Single and paired changes in an antibody Fv against a plasmid stabilization protein

The starting design was an antibody Fv modelled against a plasmid stabilization protein from unclassified Candidatus Altiarchaeales, or possibly one domain of it. All complexes described here were computed models, so the binding outcomes were predictions and not measurements. Residues are numbered sequentially along each chain, without an antibody numbering scheme.

Target sequence: MSYSIRYHPNVKKYVGKLNKKDRTRIEKRIEILREDPYPTDTKFIKSKRYKNLKIFRIRCGKFRILYYVRHEKLIVVIVEIDKRERVY

Starting design: VH: QVQLEQSGAEVKKPGSSVKVSCKASGPTDDDYFLSWVRQAPGQGLEWMGRIFPVGSYTNYAQKFQGRVTFTADKSTATSYMELRSLKSEDTAVYYCARYTPEDDYDGIYVWGLGTTVTVSS VL: DIVMTQSPLSLPVIPGEPASISCRSSQSLVDSDGNIRLDWYLQKPGQSPQLLIYLISNRASGVPDRFSGSGSGTDFTLTISRVEAEDVGVYYCLQQLLSYLVTFGGGTKLEIK

Predicted complex (target, then binder):
């Protein structure tokens, strides 16, 4: 099965502002979801923010990519990318 | 710690089907992957496919596509592998193996003890 | 499909001596995140397989430090610095570059001379 990828507008803006290396790496990672919407490192996120959606997370280096899947439409929707840089 | 309990040994006739169960006991998570792996007598390990229950998604190795079905029942913490149109070369030990991803890539790998399926006339 | 080739098929060793097992993939196992998606399993006689090494070089919990893994994108080595009697069994490499394209190597039987 092959899925189409859709980006939430805020994610599209965020990716567009990344440096070229990070953007290319993230886009390559997301493209995997077309053929495999649940790669081995996929984690289910119990999110208060995205009520009524099953949110999944994959990784790309220091980034986490959050998405949900519409199986009936063969669509993966990227809803959030966050950076895991920590000051602790 | 999660343990996997598999159903007992089975003896089957060629052309029939077998359904092997794999029940998780202990702490349960929604975001695990379950693989099915078989091993014919004196042979190596052969990956059959996987299920991701929380995503309602399965992948089958090409060799088994069309003959195997994976299912999972969250209410009983039990997963199933059904292999149809059995042949003598399907005689093997069938393992379930569970992986739960973590943030540092060091997930949890747990294997069942195996279910022996013998296909003979 | 990604073909995994192990050598040797059988490896007789003297206890206390080192051992080395090779695995080679037909294509690179480096994923889009830079991880090398190769694992090592041991199946002791009469037991289920157990994970030894994940992502080329990381020891699974409880695995003695005499086990180490190394390699590049297509050539991989499992090393046991001093073989013990409990190390006998069949060693398998496993690739899972994509979660739907998983393959095991053919296995290497480690035996005590």
């Amino acid at each position: 099965m092959s899925y189409s990828i859709r980006y939430h507008p805020n994610v599209k803006k965020y990716v567009g502002k990344l440096n070229k290396k990070d953007r290319t790496r993230i886009e390559k990672r997301i493209e995997i979801l077309r053929e495999d919407p649940y790669p081995t490192d996929t984690k289910f996120i119990k999110s208060k923010r995205y009520k009524n959606l099953k949110i999944f997370r994959i990784r790309c280096g220091k980034f986490r990519i959050l998405y949900y899947v519409r199986h009936e439409k063969l669509i993966v929707v990227i809803v959030e990318i966050d950076k895991r840089e920590r000051v602790y | 710690q999660v343990q996997l309990e598999q159903s007992g040994a089975e003896v089957k006739k060629p052309g029939s089907s077998v359904k092997v169960s794999c029940k998780a006991s202990g702490p349960t998570d929604d975001d695990y992957f379950l693989s099915w792996v078989r091993q014919a007598p004196g042979q190596g390990l052969e990956w059959m496919g996987r299920i991701f229950p929380v995503g309602s998604y399965t992948n089958y190795a090409q060799k088994f596509q069309g003959r195997v079905t994976f299912t999972a029942d969250k209410s009983t913490a039990t997963s199933y592998m059904e292999l149809r149109s059995l042949k003598s070369e399907d005689t093997a030990v069938y393992y379930c193996a569970r992986y739960t991803p973590e943030d540092d890539y060091d997930g949890i790998y747990v294997w069942g003890l195996g279910t022996t399926v013998t296909v003979s006339s | 499909d990604i073909v995994m080739t192990q050598s040797p098929l059988s490896l007789p060793v003297i206890p206390g001596e080192p051992a080395s097992i090779s695995c080679r993939s037909s294509q690179s196992l480096v994923d889009s995140d830079g991880n090398i998606r190769l694992d090592w399993y041991l199946q002791k006689p009469g037991q289920s397989p157990q994970l030894l090494i994940y992502l080329i070089s990381n020891r699974a919990s409880g695995v003695p430090d005499r086990f180490s893994g190394s390699g590049s994108g297509t050539d991989f080595t499992l090393t046991i610095s001093r073989v013990e009697a409990e190390d006998v069994g069949v060693y398998y490499c496993l690739q899972q570059l994509l979660s739907y394209l998983v393959t095991f190597g053919g296995g290497t039987k480690l035996e005590i001379k």

The Fv sat across the target loop that runs from Asp36 to Phe44. Heavy CDR-H1 and CDR-H2 covered that loop and reached target Phe56 on a strand and target His71 in a helix, while CDR-H3 lay by target Thr40, Asp41, Arg57 and Arg59. Light CDR-L3 met the stretch from target Glu35 to Thr40, and CDR-L1 reached target Arg25, Cys60 and Gly61. Each variant was built on the best design so far, the incumbent, and compared with it.

Variant 1. Heavy p.Phe33Gln was predicted to be helpful. The phenylalanine, in CDR-H1, had rested against target Tyr38 and Thr40, whereas the glutamine hydrogen-bonded to the backbone of target Tyr38 and Pro39. A loop can leave backbone polar groups exposed, and an amide probably satisfied these as a phenyl ring could not. The gain came even though heavy Asp30 lost target Phe44 and its salt bridge to Lys46, heavy Asp31 lost target Lys43, and heavy Asp106 came near the similarly charged target Asp41. This variant became the incumbent.

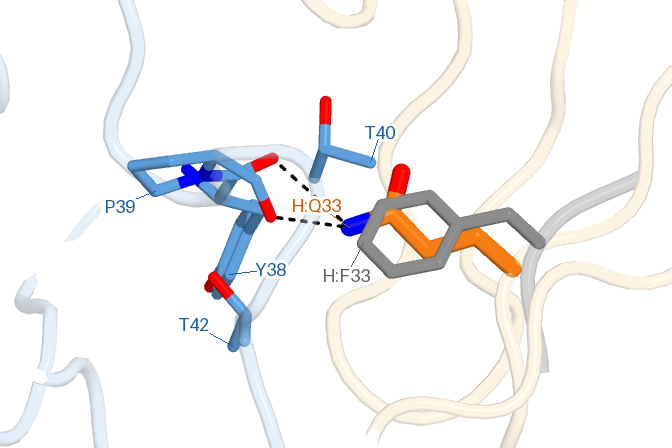
Heavy p.Phe33Gln with target Tyr38, Pro39, Thr40 and Thr42, showing the old side chain in gray, the new one in orange and the target residues in blue. Only one of the repeated predictions is pictured each time, with dashes for its possible hydrogen bonds; the description keeps to bonds found in a majority of the models.

Variant 2. Heavy p.Tyr57His + light p.Ser99Asp was predicted to be severely harmful. In the incumbent, heavy Tyr57 of CDR-H2 lay against target Pro37, Tyr38 and His71. Light Ser99 of CDR-L3 hydrogen-bonded to target Asp36 and the Tyr38 backbone, and also touched Pro39 and Thr40. The variant could not be placed reliably on the target, so there were no new contacts to read. A smaller ring at one site or an acid beside target Asp36 at the other could have been responsible, and the pair was dropped.

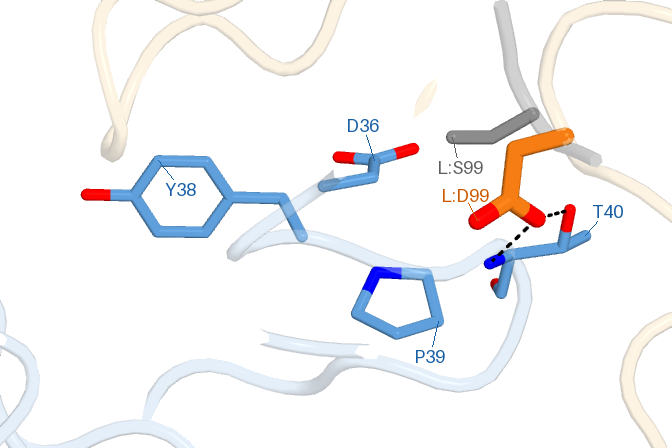
Light p.Ser99Asp with target Asp36, Tyr38, Pro39 and Thr40.

Variant 3. Heavy p.Gly55Ile + light p.Arg37Val came out as harmless in the prediction, about level with the incumbent. In CDR-H2, the backbone hydrogen bond from heavy Gly55 to target His71 gave way to isoleucine packing against target Tyr38 and Phe56. In CDR-L1, light Arg37 had been close to another positive charge, target Arg29, and the valine made no lasting contact. Added packing and relief of repulsion brought no net gain, although opposing effects of the two changes could have cancelled. Neither was kept.

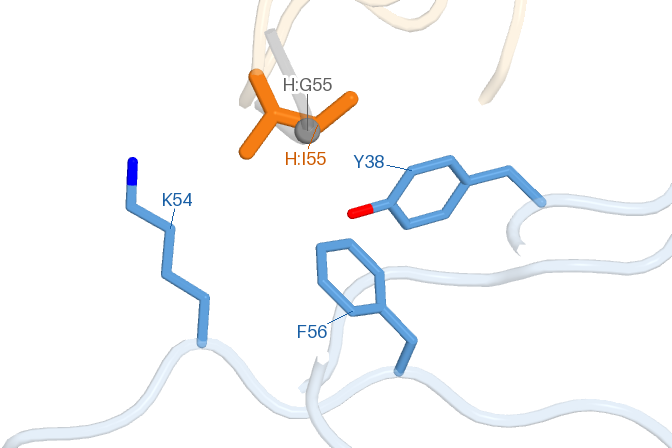
Heavy p.Gly55Ile with target Tyr38, Lys54 and Phe56.

Variant 4. The prediction for heavy p.Asp103Trp was harmful. In the incumbent this CDR-H3 aspartate formed a salt bridge with target Lys43; the tryptophan instead leaned on target Arg59. Light Ser99 also lost touch with target Pro39, while heavy Asp31 regained target Lys43 and heavy Asp106 bonded to the target Asp41 backbone. An acid seemed to suit this basic patch better than a large neutral ring, and Asp103 stayed.

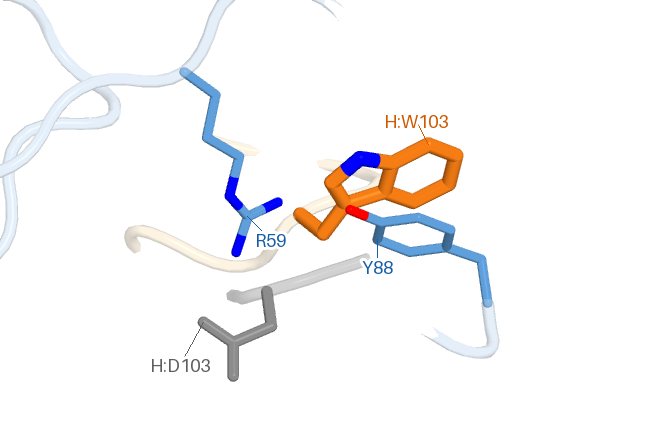
Heavy p.Asp103Trp with target Arg59 and Tyr88, the old binder laid onto the new pose.

Variant 5. With heavy p.Phe52Arg, the predicted effect was very harmful. This CDR-H2 phenylalanine had nestled against target Tyr38, Thr42 and Phe56, and with arginine there the model found no dependable binding position. A flexible, charged side chain was probably a poor match for a largely aromatic surface, where it would have to give up water without an obvious acidic partner. The incumbent stood.

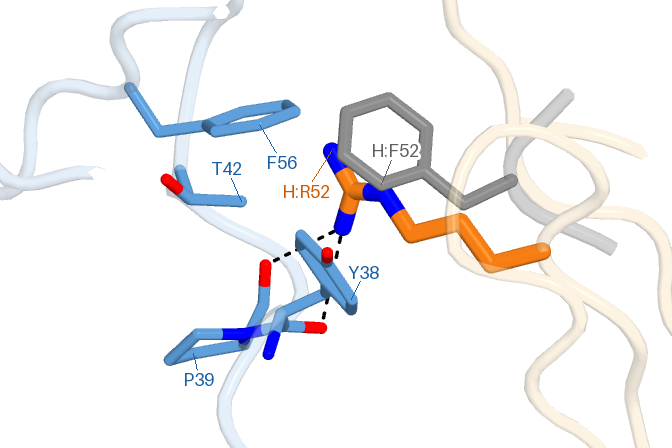
Heavy p.Phe52Arg with target Tyr38, Pro39, Thr42 and Phe56.

Variant 6. Light p.Ser99Asp, on its own, was predicted to be severely harmful. As in variant 2, the placement of the Fv became too uncertain to assign contacts. The serine hydroxyl can donate a hydrogen bond to target Asp36, whereas an aspartate would normally be unable to and would probably repel it. This change was therefore enough to account for the earlier result, leaving the effect of heavy p.Tyr57His unknown. The serine was retained.

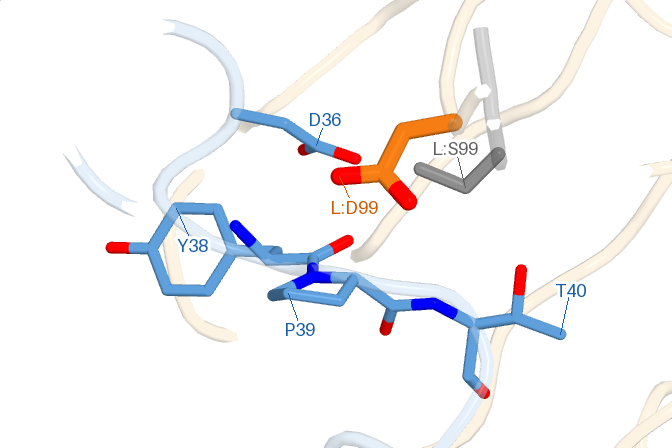
Light p.Ser99Asp with target Asp36, Tyr38, Pro39 and Thr40, the variant laid onto the earlier design's pose.

Variant 7. Heavy p.Pro101Glu was scored as harmful in the prediction. The CDR-H3 proline had rested on target Asp41, and the glutamate formed salt bridges with target Lys43 and Arg59. The like-charge approaches of heavy Asp106 to target Asp41 and light Arg37 to target Arg29 also disappeared. These apparently favorable contacts did not explain the outcome. Proline restricts the backbone, so it may have been holding CDR-H3 in a useful shape, and it was left in place.

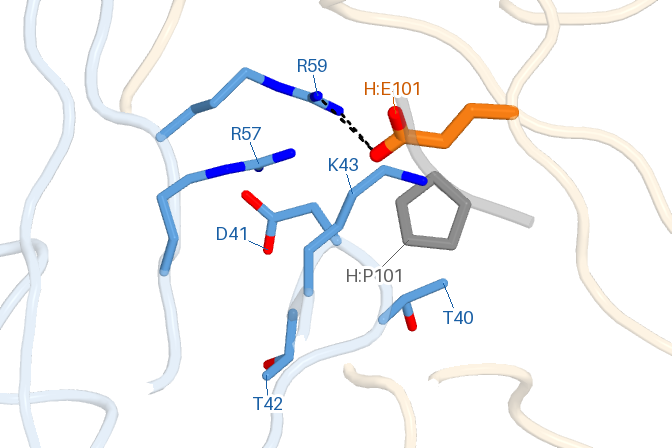
Heavy p.Pro101Glu with target Thr40, Asp41, Thr42, Lys43, Arg57 and Arg59.

Variant 8. Heavy p.Tyr99Leu was predicted to be harmless, with no clear gain or loss. The leucine took over the contact that this CDR-H3 tyrosine had made with target Thr40, suggesting that nonpolar bulk could serve without the ring or hydroxyl. Elsewhere, light Gln96 reached target Thr40, heavy Tyr57 reached target Tyr3, and heavy Asp106 bonded to the target Asp41 backbone. These additions gave no advantage, and the incumbent kept its tyrosine.

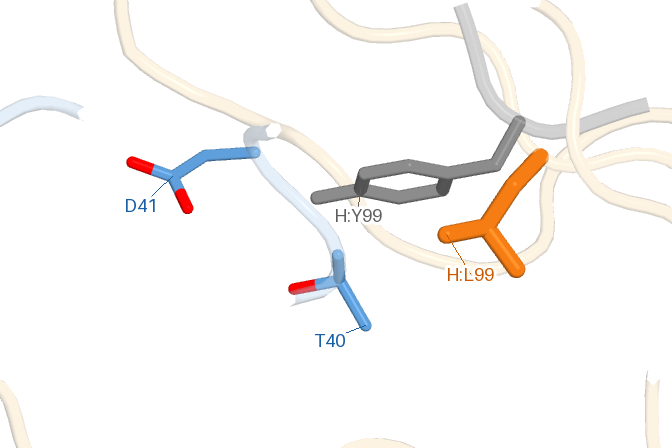
Heavy p.Tyr99Leu with target Thr40 and Asp41.

Variant 9. A harmful effect was predicted for heavy p.Phe52Leu. The leucine still touched target Tyr38 but no longer reached Thr42 or Phe56, and a new contact between light Gln96 and target Thr40 did not compensate. Being hydrophobic was apparently not enough here, since the site seemed to need the breadth of a flat ring to span the target's loop and strand. The change was discarded.

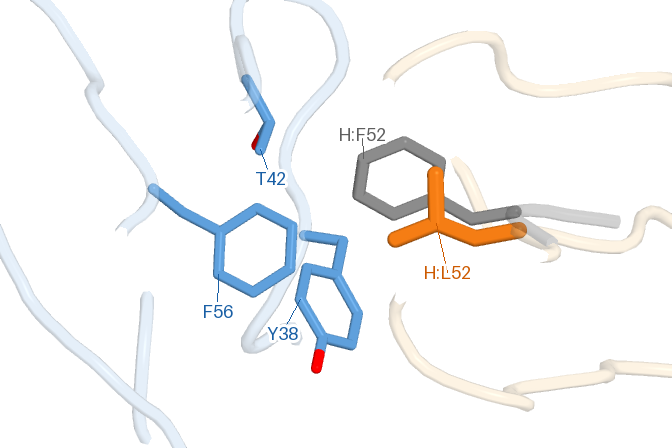
Heavy p.Phe52Leu with target Tyr38, Thr42 and Phe56.

Variant 10. Heavy p.Phe52Ser was expected, from its model, to be highly harmful. The serine held none of the phenylalanine's contacts with target Tyr38, Thr42 and Phe56, and nearby heavy Gly55 lost its backbone hydrogen bond to target His71. Leucine had preserved part of the packing and cost less than either serine or arginine, which pointed to a need for a large, nonpolar, preferably aromatic side chain. Phe52 remained.

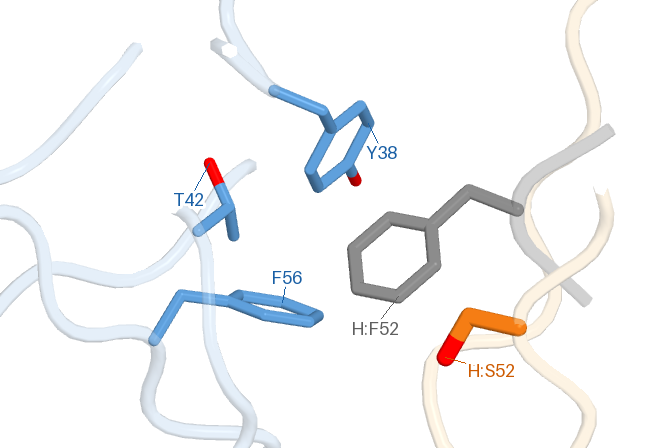
Heavy p.Phe52Ser with target Tyr38, Thr42 and Phe56.

Variant 11. For light p.Ser99Lys, the predicted effect was strongly harmful. The serine's hydrogen bonds and packing along the target loop were lost, and the lysine only grazed target Ile32 and Glu35. Its surroundings shifted too: light Tyr100 left target Asp36, heavy Tyr57 engaged that residue, and heavy Arg50 met target Thr40. The lysine formed no salt bridge with target Asp36 despite its opposite charge. Since both charges had fared badly, the position probably required a small, neutral hydrogen-bonding group, and the incumbent was unchanged.

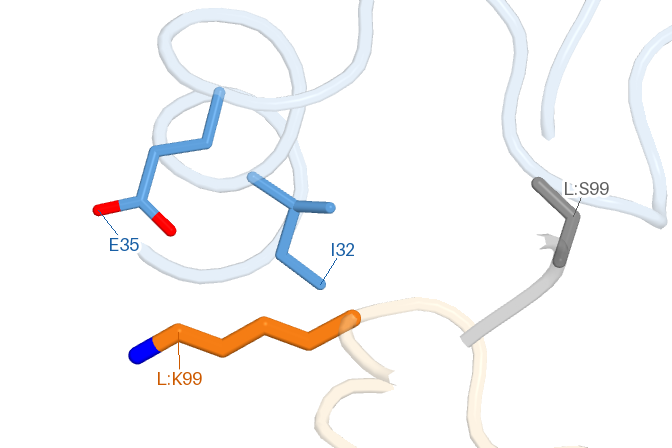
Light p.Ser99Lys with target Ile32 and Glu35, the old binder laid onto the new pose.

Variant 12. Heavy p.Gly55Ser was predicted to be harmful. The glycine's backbone hydrogen bond to target His71 was replaced by a bond from the serine to target Tyr38, and light Gln96 gained packing and a backbone hydrogen bond with target Thr40. The contacts offered no clear reason for the decline. Simple crowding seemed unlikely, because the larger isoleucine had been tolerated in variant 3, though alongside a second change. The glycine was kept.

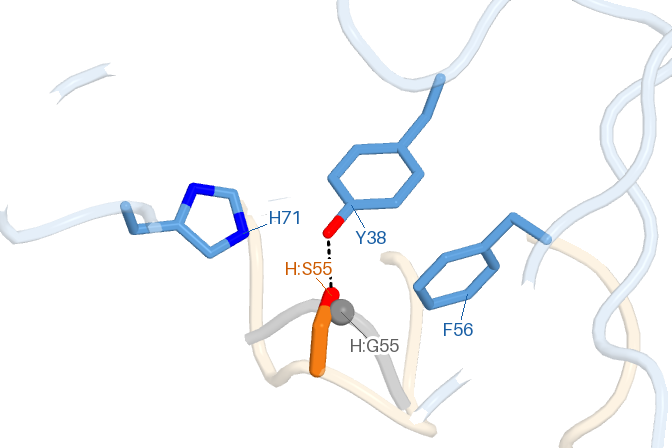
Heavy p.Gly55Ser with target Tyr38, Phe56 and His71.

Variant 13. Together, heavy p.Tyr99Ala + heavy p.Pro101Ser were predicted to be harmful. The alanine lost the tyrosine's contact with target Thr40, and the serine only brushed target Lys43 where the proline had rested on Asp41. Light Ser99 also lost target Thr40, although heavy Asp31 gained a bond to the target Phe44 backbone. Reduced bulk at heavy position 99 or a looser loop without the proline would each have fitted variants 7 and 8, and their shares could not be separated. Both changes were set aside.

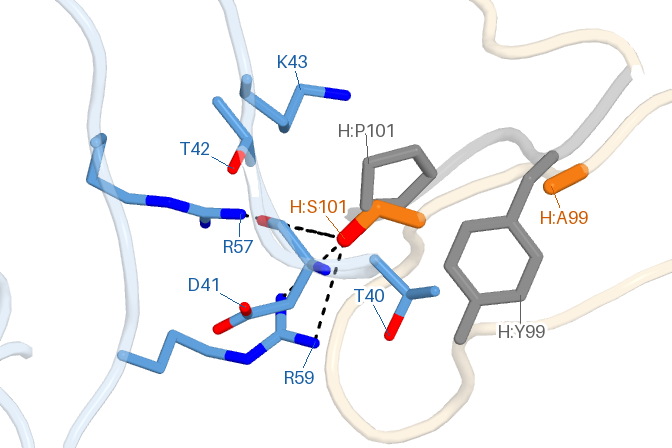
Heavy p.Tyr99Ala + heavy p.Pro101Ser with target Thr40, Asp41, Thr42, Lys43, Arg57 and Arg59.

Variant 14. The prediction for heavy p.Gln33Asn + light p.Val102Trp was helpful. The asparagine kept the glutamine's hydrogen bonds to the backbone of target Tyr38 and Pro39 and added the backbone of Thr40. Neither valine nor tryptophan at light position 102, in CDR-L3, held a contact with the target. Heavy Tyr32 gained target Lys43, heavy Tyr99 gained target Asp41, and heavy Asp104 made a backbone hydrogen bond with target Arg59. Heavy Asp106 no longer lay near target Asp41, while heavy Val54 and Gly55 lost their backbone bonds to target Lys54 and His71. The shorter amide may have fitted the target loop better, or the tryptophan may have altered packing within the Fv; neither was tested alone. Both were carried into the new incumbent.

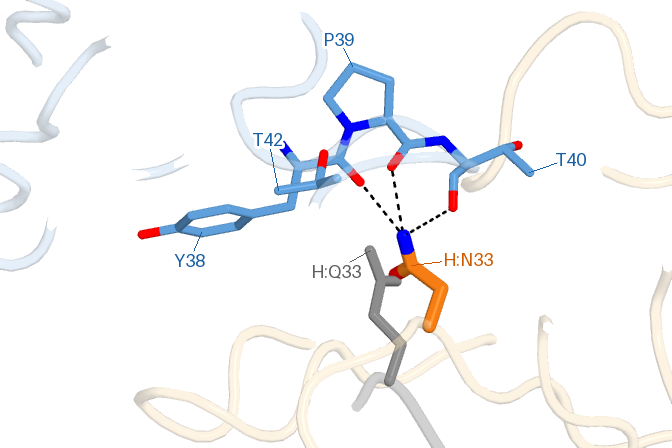
Heavy p.Gln33Asn with target Tyr38, Pro39, Thr40 and Thr42.

Variant 15. Light p.Gln96Phe was predicted to be harmless, leaving the design about where it had been. This CDR-L3 glutamine had only skimmed target Thr40, and the phenylalanine made fuller contact. Light Ser99 lost that same threonine, however, light Asp33 lost its salt bridge to target Arg25 and came near target Asp41, and heavy Asp104 lost its bond to target Arg59. Light Ser32 gained a hydrogen bond to target Arg29. Gains and losses appeared to balance, and the change was not adopted.

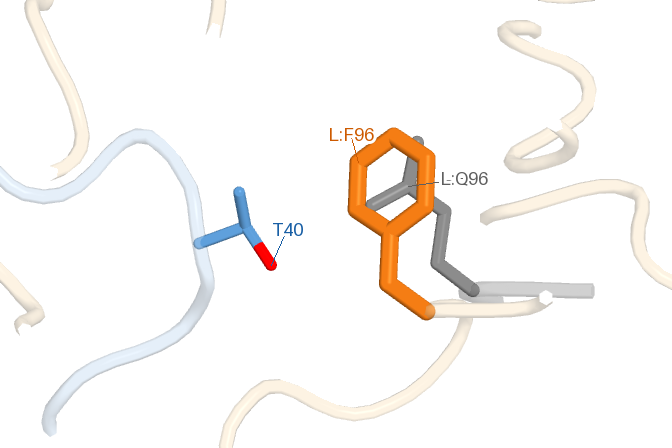
Light p.Gln96Phe with target Thr40.

The best design overall was variant 14, which differed from the start by heavy p.Phe33Asn + light p.Val102Trp. It was predicted to be far better than the starting design, although its modelled interface carried only moderate confidence.

Final design: VH: QVQLEQSGAEVKKPGSSVKVSCKASGPTDDDYNLSWVRQAPGQGLEWMGRIFPVGSYTNYAQKFQGRVTFTADKSTATSYMELRSLKSEDTAVYYCARYTPEDDYDGIYVWGLGTTVTVSS VL: DIVMTQSPLSLPVIPGEPASISCRSSQSLVDSDGNIRLDWYLQKPGQSPQLLIYLISNRASGVPDRFSGSGSGTDFTLTISRVEAEDVGVYYCLQQLLSYLWTFGGGTKLEIK

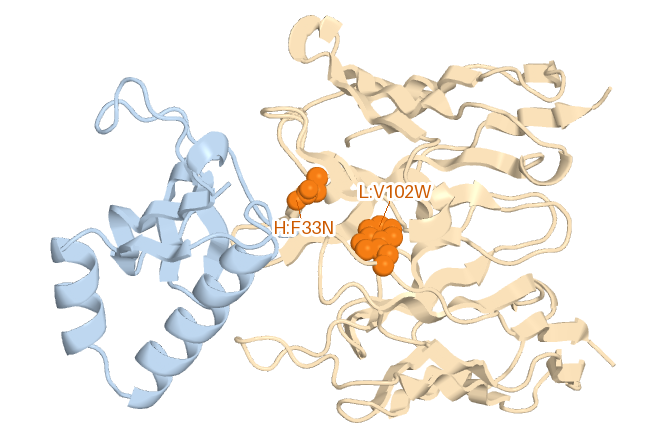
The whole final complex, with the target in pale blue, the binder in pale orange and the side chains that differ from the start as orange spheres.

The predictions favored a binder that closely matched the target loop from Asp36 to Thr42 and the neighboring Phe56. They favored an aromatic ring at heavy 52 against target Tyr38, Thr42 and Phe56, an amide at heavy 33 to bond with the loop backbone, and a small hydroxyl at light 99 beside target Asp36. At heavy 99, tyrosine or leucine served to cover target Thr40. Around this core, the final model had salt bridges from heavy Arg50 to target Asp36 and from light Asp33 to target Arg25, with heavy Tyr57 and light Tyr100 lying along the loop, though none of these was tested alone. The predictions also favored keeping heavy Gly55 over serine, and heavy Pro101 and Asp103 over the replacements tried, even though none of the three held a target contact in the final model. They argued most strongly against a small polar or charged residue at heavy 52 and against either charge at light 99.